The target is a DUF1667 domain-containing protein from Chloroflexota. Its site centres on a stretch of strand with backbone available for hydrogen bonding, flanked by a cysteine-containing loop and a helical patch of methionine and leucine.

Target sequence: MNTTLICIVCPVSCPCDVEWTQEDGVIKVENNQCKLAFEYVEGELFDPRRMLTTSVPVDGGNWPLVSVKTHVPIPKDQMLEAMKAIEGIRAEAPIKVGDVIVPDLLGTGSDLVATRNVTTV

Starting minibinder, 83 residues: MRYYIEEQEDQLFIMILEDGEELPLTASFNKGKPEPAAYPKEAIEYAIEVTLEEALQIAKEDYGLPEEFSAENFFNFVKSVFQ

Here is the predicted structure of the unmutated complex.
């Protein structure tokens, strides 16, 4: 199998030409300018994962929302379910960067943590 | 198709709401780094409706998005993240 993947690790967005099979995995990577291209391509083909960020409504805060993100990437195929699971979640002020808003989101092992402070109003 | 932004300190959320859909497709930008995002429907009321061109200009001016980043790049990113 031959596939071209855009490497999103690097801002240059290198188009990598990849030879691979389901049985053997990644055989060859060409035209990469990034040293990590082999590991990136292997992950993207066989175990794609994404960071998820969102805004969560806040009760009693100086701002009505708090930005949050997963503390580690979650499986790509759980992204839509994670987006639905976040609906209806609310946090209470005060909130500090790093506070766990949702522990172990969808059983993925990733916590949803605050990325900003929200003080009480 | 409608577009919204929400600014939270160093992070910009850009939301795409397709006609007839309840949940927007969302990307966030922090110092030029795009990330996939979710946006709950009850939070949209706090967002500001803009054109896509306006959203990308704000991202370039204030959130570190490269000047050559186009609307096509944005749609391709959102698609690659969720597909």
């Amino acid at each position: 199998m031959n596939t071209t993947l855009i490497c999103i690790v690097c801002p240059v967005s290198c188009p990598c030409d990849v030879e691979w099979t389901q049985e053997d995995g990644v055989i060859k990577v060409e035209n990469n300018q990034c040293k990590l291209a082999f590991e990136y391509v292997e992950g993207e083909l066989f175990d794609p994962r994404r960071m998820l960020t969102t805004s969560v409504p806040v009760d009693g805060g100086n701002w009505p929302l708090v930005s949050v993100k997963t503390h580690v990437p979650i499986p790509k195929d759980q992204m839509l379910e994670a987006m639905k699971a976040i609906e209806g979640i609310r946090a209470e002020a005060p909130i500090k960067v790093g506070d766990v808003i949702v522990p172990d989101l969808l059983g993925t092992g990733s916590d949803l943590v605050a990325t900003r402070n929200v003080t009480t109003v | 198709m409608r577009y919204y932004i929400e600014e939270q300190e160093d992070q910009l959320f850009i939301m795409i709401l397709e006609d007839g859909e309840e949940l927007p497709l969302t990307a966030s930008f922090n110092k030029g780094k795009p990330e996939p995002a979710a946006y709950p429907k009850e939070a949209i009321e706090y967002a500001i409706e803009v054109t896509l061109e306006e959203a990308l200009q704000i991202a370039k001016e204030d959130y570190g998005l490269p000047e050559e980043f186009s609307a096509e790049n944005f749609f391709n990113f959102v698609k690659s993240v969720f597909q």

At the start, the backbone of binder loop P36 to A38 hydrogen-bonds to target T53 and T54. Binder Q8 bonds to target S55 and S67, and binder E9 forms a salt bridge with target R116. All structures and binding effects here are computed, not measured, with each outcome reflecting how a predictive model rates the interface. Every swap is in the binder, and each mutant is compared with the reference, the best design up to that point.

## Mutant 1

A38->L + A43->F + F82->L improves predicted binding. Binder L38 keeps the backbone bonds of the alanine and now reaches target L52 and M79 as well as M83. In the first helix, F43 spreads across target S55, P57 and L65, where alanine met only L65. Binder L82 lies against target M79 and L80 instead of M83, while binder E6 loses its bond to target S55.

Fuller coverage of nonpolar surface probably explains the gain, though no single swap can be credited. All three carry forward into the new reference.

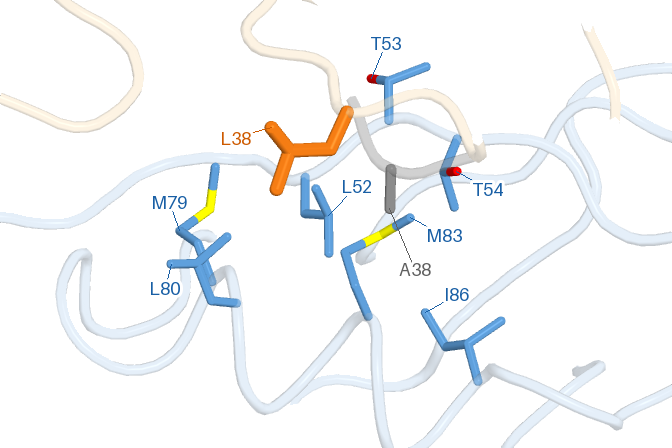
Binder A38->L, with the old side chain gray and the new one orange, among blue target residues including L52, M79 and M83. Throughout, dashed lines are the polar contacts of just the one model drawn; a bond that most other predictions lack is treated as absent in the text.

## Mutant 2

With V81->P, predicted binding is greatly improved. Valine, just past the binder's third helix, makes a backbone hydrogen bond to target R50, whereas proline only grazes target R50, K76 and M79. The gains appear elsewhere: binder L65 meets target P11, and binder N73 bonds to target S13. Proline restricts the backbone and may thereby settle the neighbouring helix against the target loop. This mutant becomes the reference.

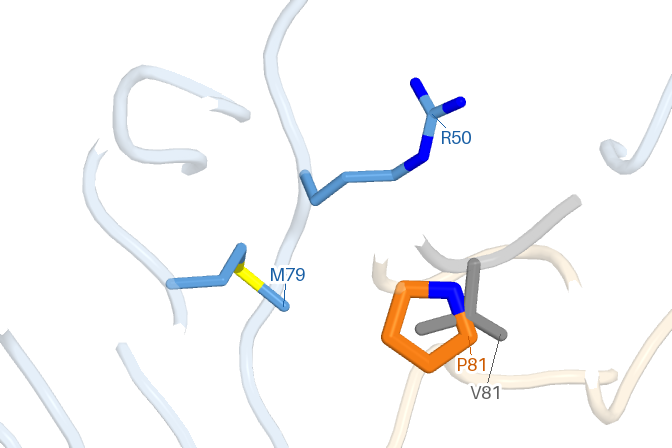
Binder V81->P beside target R50 and M79.

## Mutant 3

D19->E + A27->L + F75->E ranks far lower than the reference. None of these positions has a steady target contact before or after, yet binder P34 loses target C10 and binder P36 no longer rests against target R50. A charge replacing an aromatic ring in the third helix could disturb the binder's fold, but the contacts do not establish a cause.

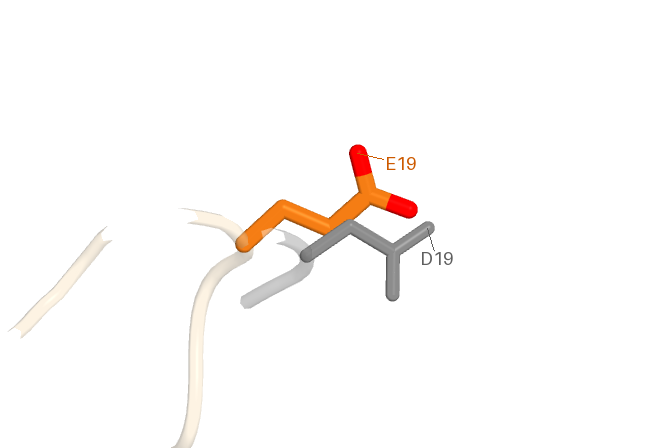
Binder D19->E, with no target residue near enough to draw.

## Mutant 4

A37->H sharply reduces predicted binding. Alanine in this central loop touches only target T53, while histidine adds hydrogen bonds to target S55 and the T54 backbone. Meanwhile, binder Q8 loses its own bond to S55 and its packing against target L65 and V66. The larger ring appears to gain its contacts by displacing a well-placed neighbour.

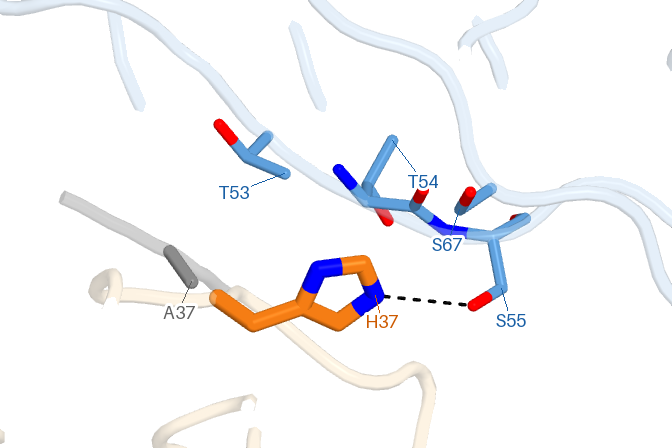
Binder A37->H near target T53, T54, S55 and S67.

## Mutant 5

Predicted binding is reduced by E45->K + F77->I + P81->I. Binder F77 spans target I8, P11 and S13, and the shorter isoleucine lets go of I8. Binder I81 restores a backbone bond to target R50 but lacks proline's rigidity, and position 45 has no steady target contact in either form. The lost ring and the lost proline are both plausible causes.

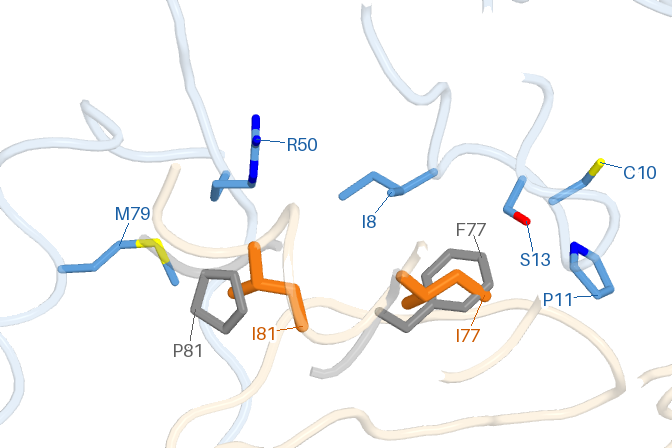
Binder F77->I + P81->I with target residues including I8, P11, S13 and R50.

## Mutant 6

L17->A leaves predicted binding essentially unchanged. Neither side chain at this position in the second strand holds a target contact, and the loss of packing between binder L65 and target P11 seems to matter little. The swap is not carried forward.

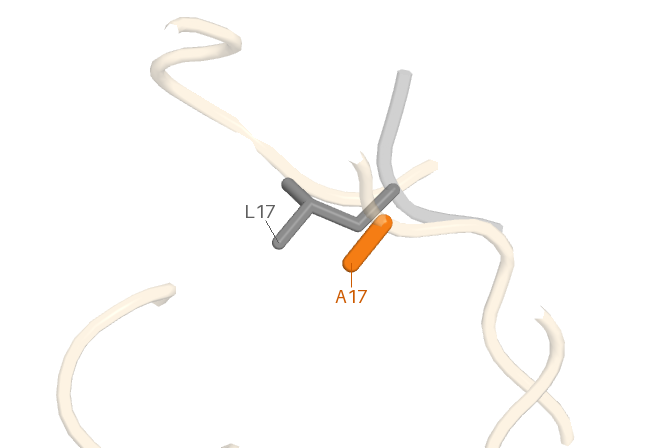
Binder L17->A, with no target residue in drawing range.

## Mutant 7

The A37->K mutant ranks far lower. Alanine sits against target T53, but with lysine the model cannot place the binder reliably, so there are no new contacts to interpret. Together with the histidine result, this suggests that position 37 has little room for a large side chain.

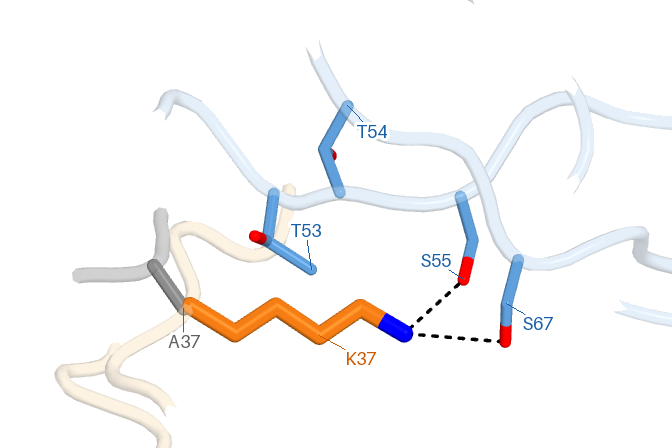
Binder A37->K with target T53, T54, S55 and S67.

## Mutant 8

E21->K + P24->L + N30->K greatly reduces predicted binding. Old and new residues alike lack steady target contacts, yet binder Q8 loses target S55, L65 and V66. Added positive charge or a looser loop might shift the binder, although direct contacts offer no explanation.

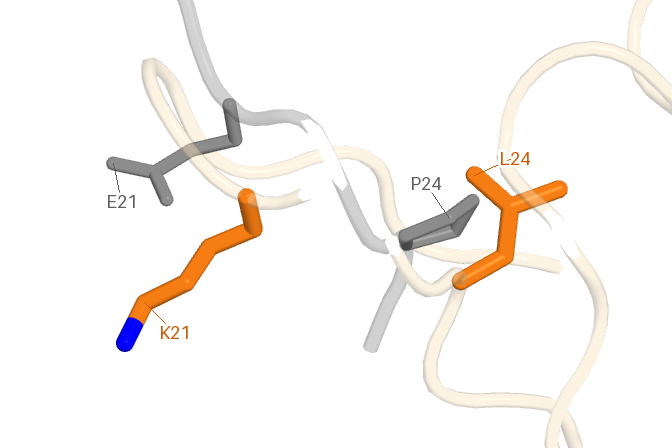
Binder E21->K + P24->L, with no target residue close enough to show.

## Mutant 9

For Q8->Y + E35->M + P81->W, predicted binding is strongly reduced. Glutamine in the first strand bonds to target S55 and the S67 backbone while lying against L65, V66 and R116. Tyrosine retains only R116. Binder M35 cannot form the glutamate's salt bridge to target K69, and the bridge from binder E9 to target R116 also disappears. Binder W81 gains packing against target R50 and M79, apparently too little to offset the losses.

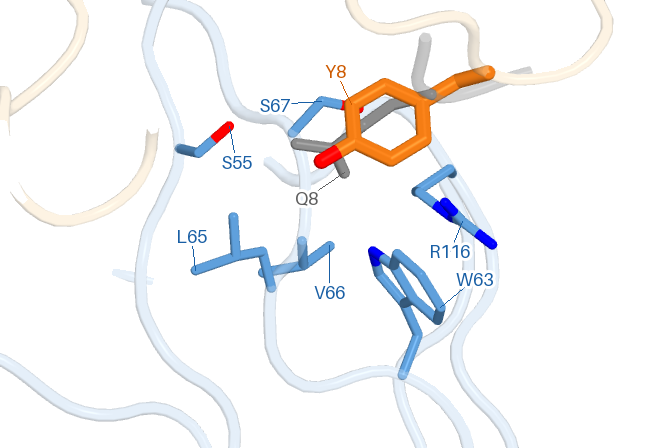
Binder Q8->Y among target residues including S55, L65, S67 and R116.

## Mutant 10

Q11->E + A37->M + F43->Y ranks far below the reference. Binder position 11 trades packing against target T53 and S67 for a salt bridge to R116. Binder M37 extends to target T54, and Y43 keeps the partners of the phenylalanine. Binder Q8 again loses target S55, L65 and V66, echoing A37->H. Crowding at position 37 is therefore a suspect, though the other swaps may contribute.

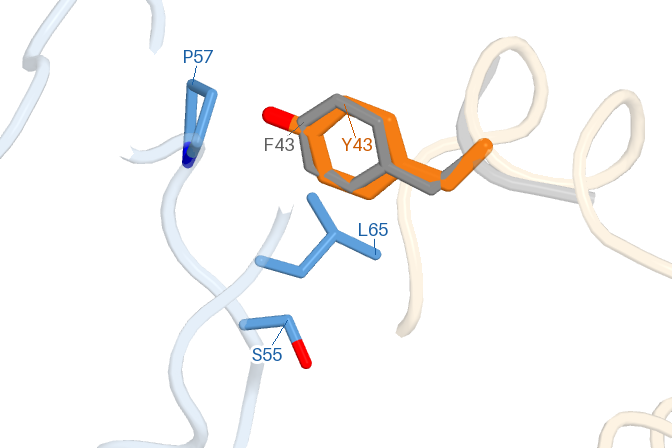
Binder F43->Y against target S55, P57 and L65.

## Mutant 11

Predicted binding is much reduced with L38->Y + F77->Y + S80->R. Binder Y38 preserves the backbone bonds but loses target M79, and Y77 keeps target I8 while losing P11 and S13. Binder R80 gives up both the serine's contact with target I8 and its backbone bond to R50. Each side chain grows yet engages less of the target, suggesting a poorer fit.

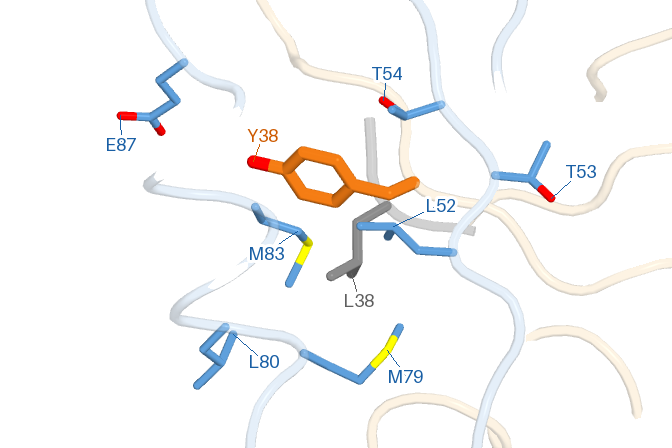
Binder L38->Y near target residues including L52, M79 and M83.

## Mutant 12

S80->Y reduces predicted binding. At the end of the third helix, tyrosine keeps the serine's contact with target I8 and backbone bond to R50. It adds packing against target Y40 and R50, plus a further bond to R50. These contacts do not explain the decline, which may reflect the cost of accommodating a bulky ring.

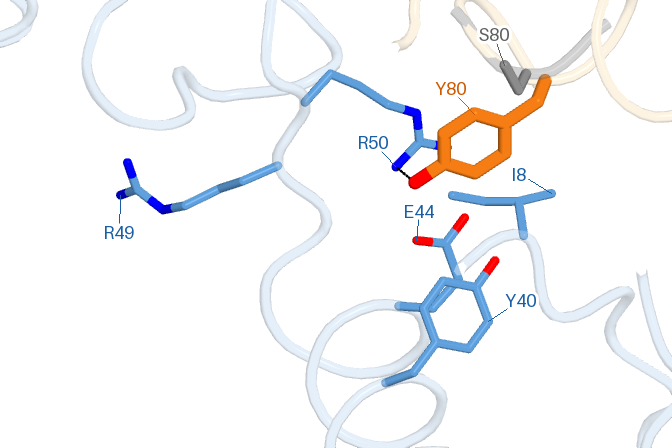
Binder S80->Y with target residues including I8, Y40 and R50.

## Mutant 13

On its own, F77->I ranks far lower. Phenylalanine covers target I8, P11 and S13, whereas isoleucine loses I8 and only brushes the other two. A broad, flat ring seems to suit this loop better than a branched chain, even though both are hydrophobic. The milder decline in mutant 5 suggests that the cost depends on the accompanying swaps.

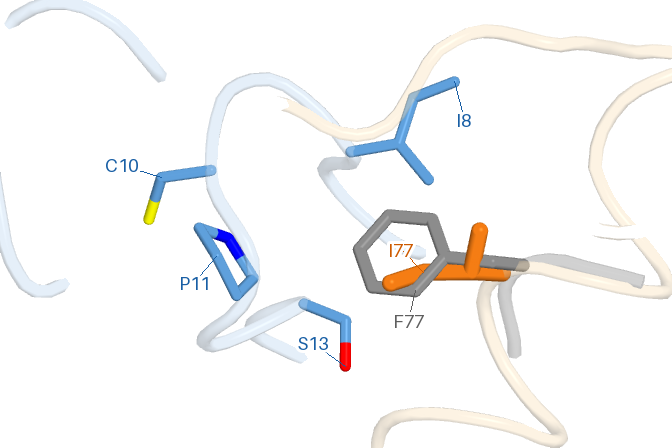
Binder F77->I beside target I8, C10, P11 and S13.

## Mutant 14

A37->S + L38->F + Y46->A greatly reduces predicted binding. In the reference, binder A37 and L38 lie along the target strand at T53, and binder Y46 covers target P64 and L65. The mutant has no dependable modelled placement. Altering the central loop while removing a ring from the first helix may weaken both regions, but the effects cannot be separated.

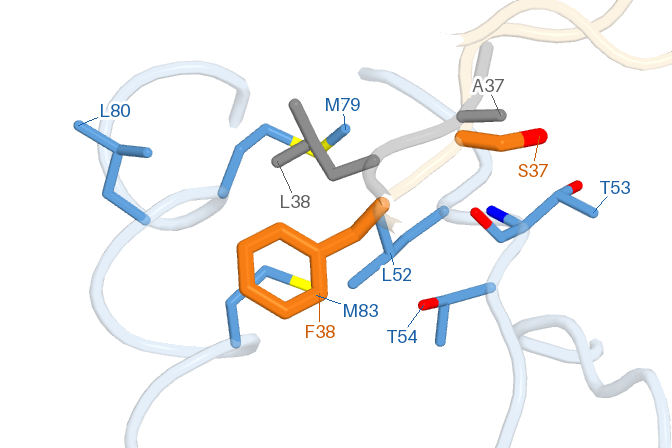
Binder A37->S + L38->F, overlaid on the reference pose, near target residues including L52, T53 and M83.

## Mutant 15

The combination F43->L + Y46->L + F69->M ranks much lower. Binder L43 retains the ring's partners and adds target V56, but L46 loses target P64 and M69 loses target P11. The bond joining the backbones of binder P36 and target T53 also goes. Aromatic rings often stack well against proline, so losing those pairings plausibly contributes.

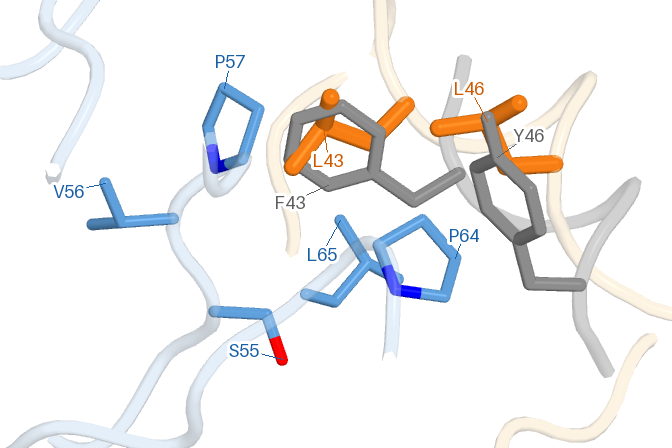
Binder F43->L + Y46->L with target S55, V56, P57, P64 and L65.

## Mutant 16

With E6->M + F77->Y + P81->L, predicted binding is sharply reduced. In the reference, binder E6 and P81 only skim the target, while F77 rests on target I8, P11 and S13. The mutant's position on the target is too uncertain to read contacts from. Changing both the ring and the nearby proline may unsettle the third helix.

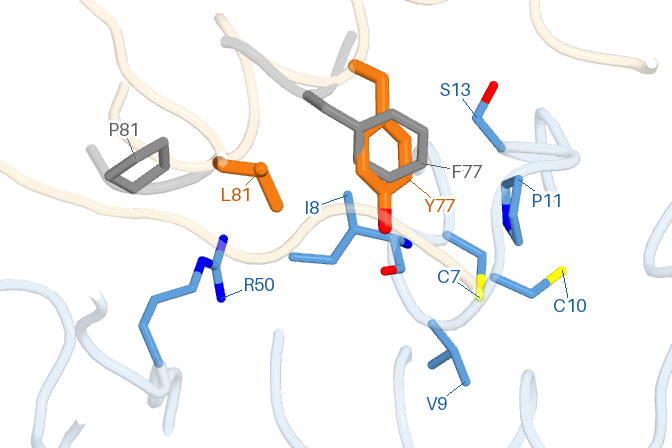
Binder F77->Y + P81->L, overlaid on the reference pose, with target residues including I8, P11, S13 and R50.

## Mutant 17

G32->I + E35->V + S80->Q ranks far lower. Binder V35 touches target T53 but forfeits the salt bridge to K69, and I32 loses the glycine's faint contact with target P11. Binder Q80 keeps the serine's interactions. The missing charge pair could be responsible, as could the loss of glycine's backbone freedom in a loop.

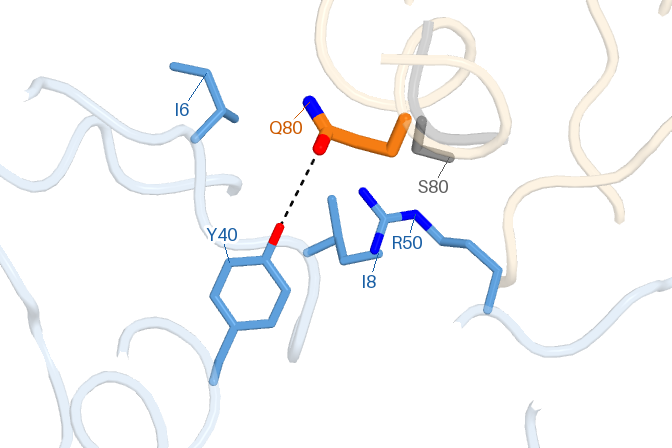
Binder S80->Q near target I6, I8, Y40 and R50.

## Mutant 18

Predicted binding is reduced by F77->Y alone. Tyrosine stays against target I8 and P11 and adds a bond to the C10 backbone, but loses S13. Binder N73 also loses its bond to the backbone of target V12. Accommodating the hydroxyl may shift the helix enough to outweigh the new bond.

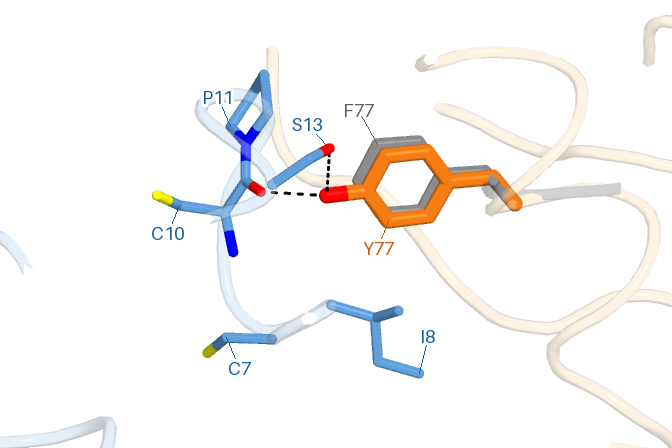
Binder F77->Y beside target residues including I8, C10, P11 and S13.

## Mutant 19

P40->Y strongly reduces predicted binding. Proline in this binder loop rests against target M83, while tyrosine contacts both M83 and E87 and bonds to their backbones. Elsewhere, binder Q8, Q11 and P34 lose packing against target V66, S67 and C10, respectively. Greater bulk or a freer backbone may pull the wider interface out of alignment.

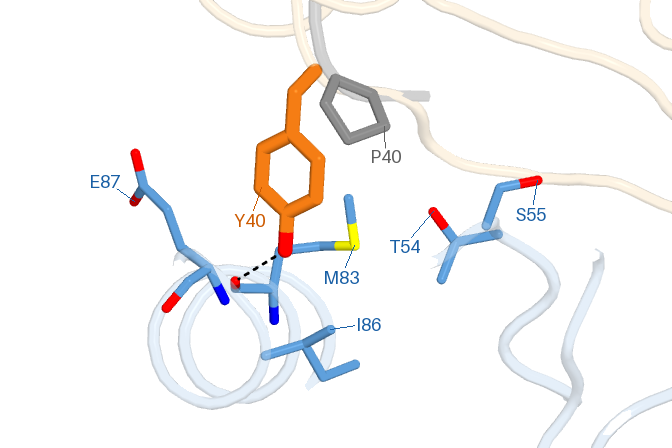
Binder P40->Y with target residues including M83, I86 and E87.

## The final design

The best design is mutant 2, which carries A38->L + A43->F + V81->P + F82->L. It ranks far higher than the start, and its interface is predicted with confidence.

Final sequence: MRYYIEEQEDQLFIMILEDGEELPLTASFNKGKPEPALYPKEFIEYAIEVTLEEALQIAKEDYGLPEEFSAENFFNFVKSPLQ

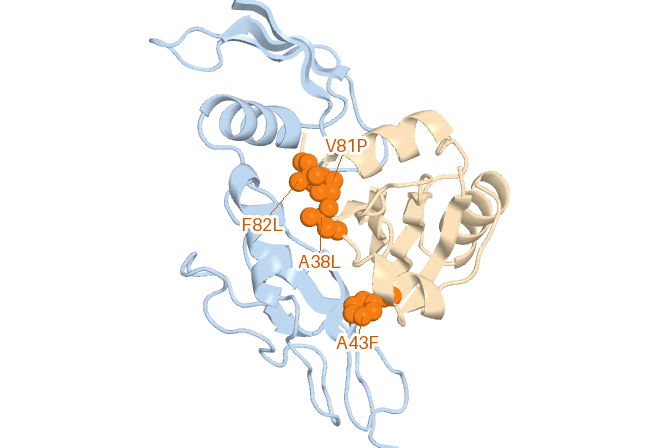
The whole final complex, with the target pale blue, the binder pale orange and side chains that differ from the start as orange spheres.

## What the target wants

The predictions favor a binder whose backbone pairs with target T53 through positions 36 and 38, with a small alanine between them and proline at 40. Nonpolar side chains surround this anchor. Binder L38 meets target L52, M79 and M83, binder F43 covers target P57 and L65, and binder L82 meets target L80, a set supported only as a group. At the target's I8 to S13 loop, binder position 77 favors phenylalanine over isoleucine or tyrosine. Nearby, serine is preferred to tyrosine at 80, and proline is strongly preferred to valine at 81 despite scant contact.

Less direct evidence supports keeping binder Y46 and F69 as aromatic partners for target P64 and P11, binder Q8 for hydrogen bonds to target S55 and S67, and acidic binder E9 and E35 opposite target R116 and K69.

The predictions disfavor bulky replacements at binder positions 37 and 40, and new hydrogen bonds that come at the expense of established contacts. Positions away from the target also call for care, since combined swaps there can greatly reduce predicted binding.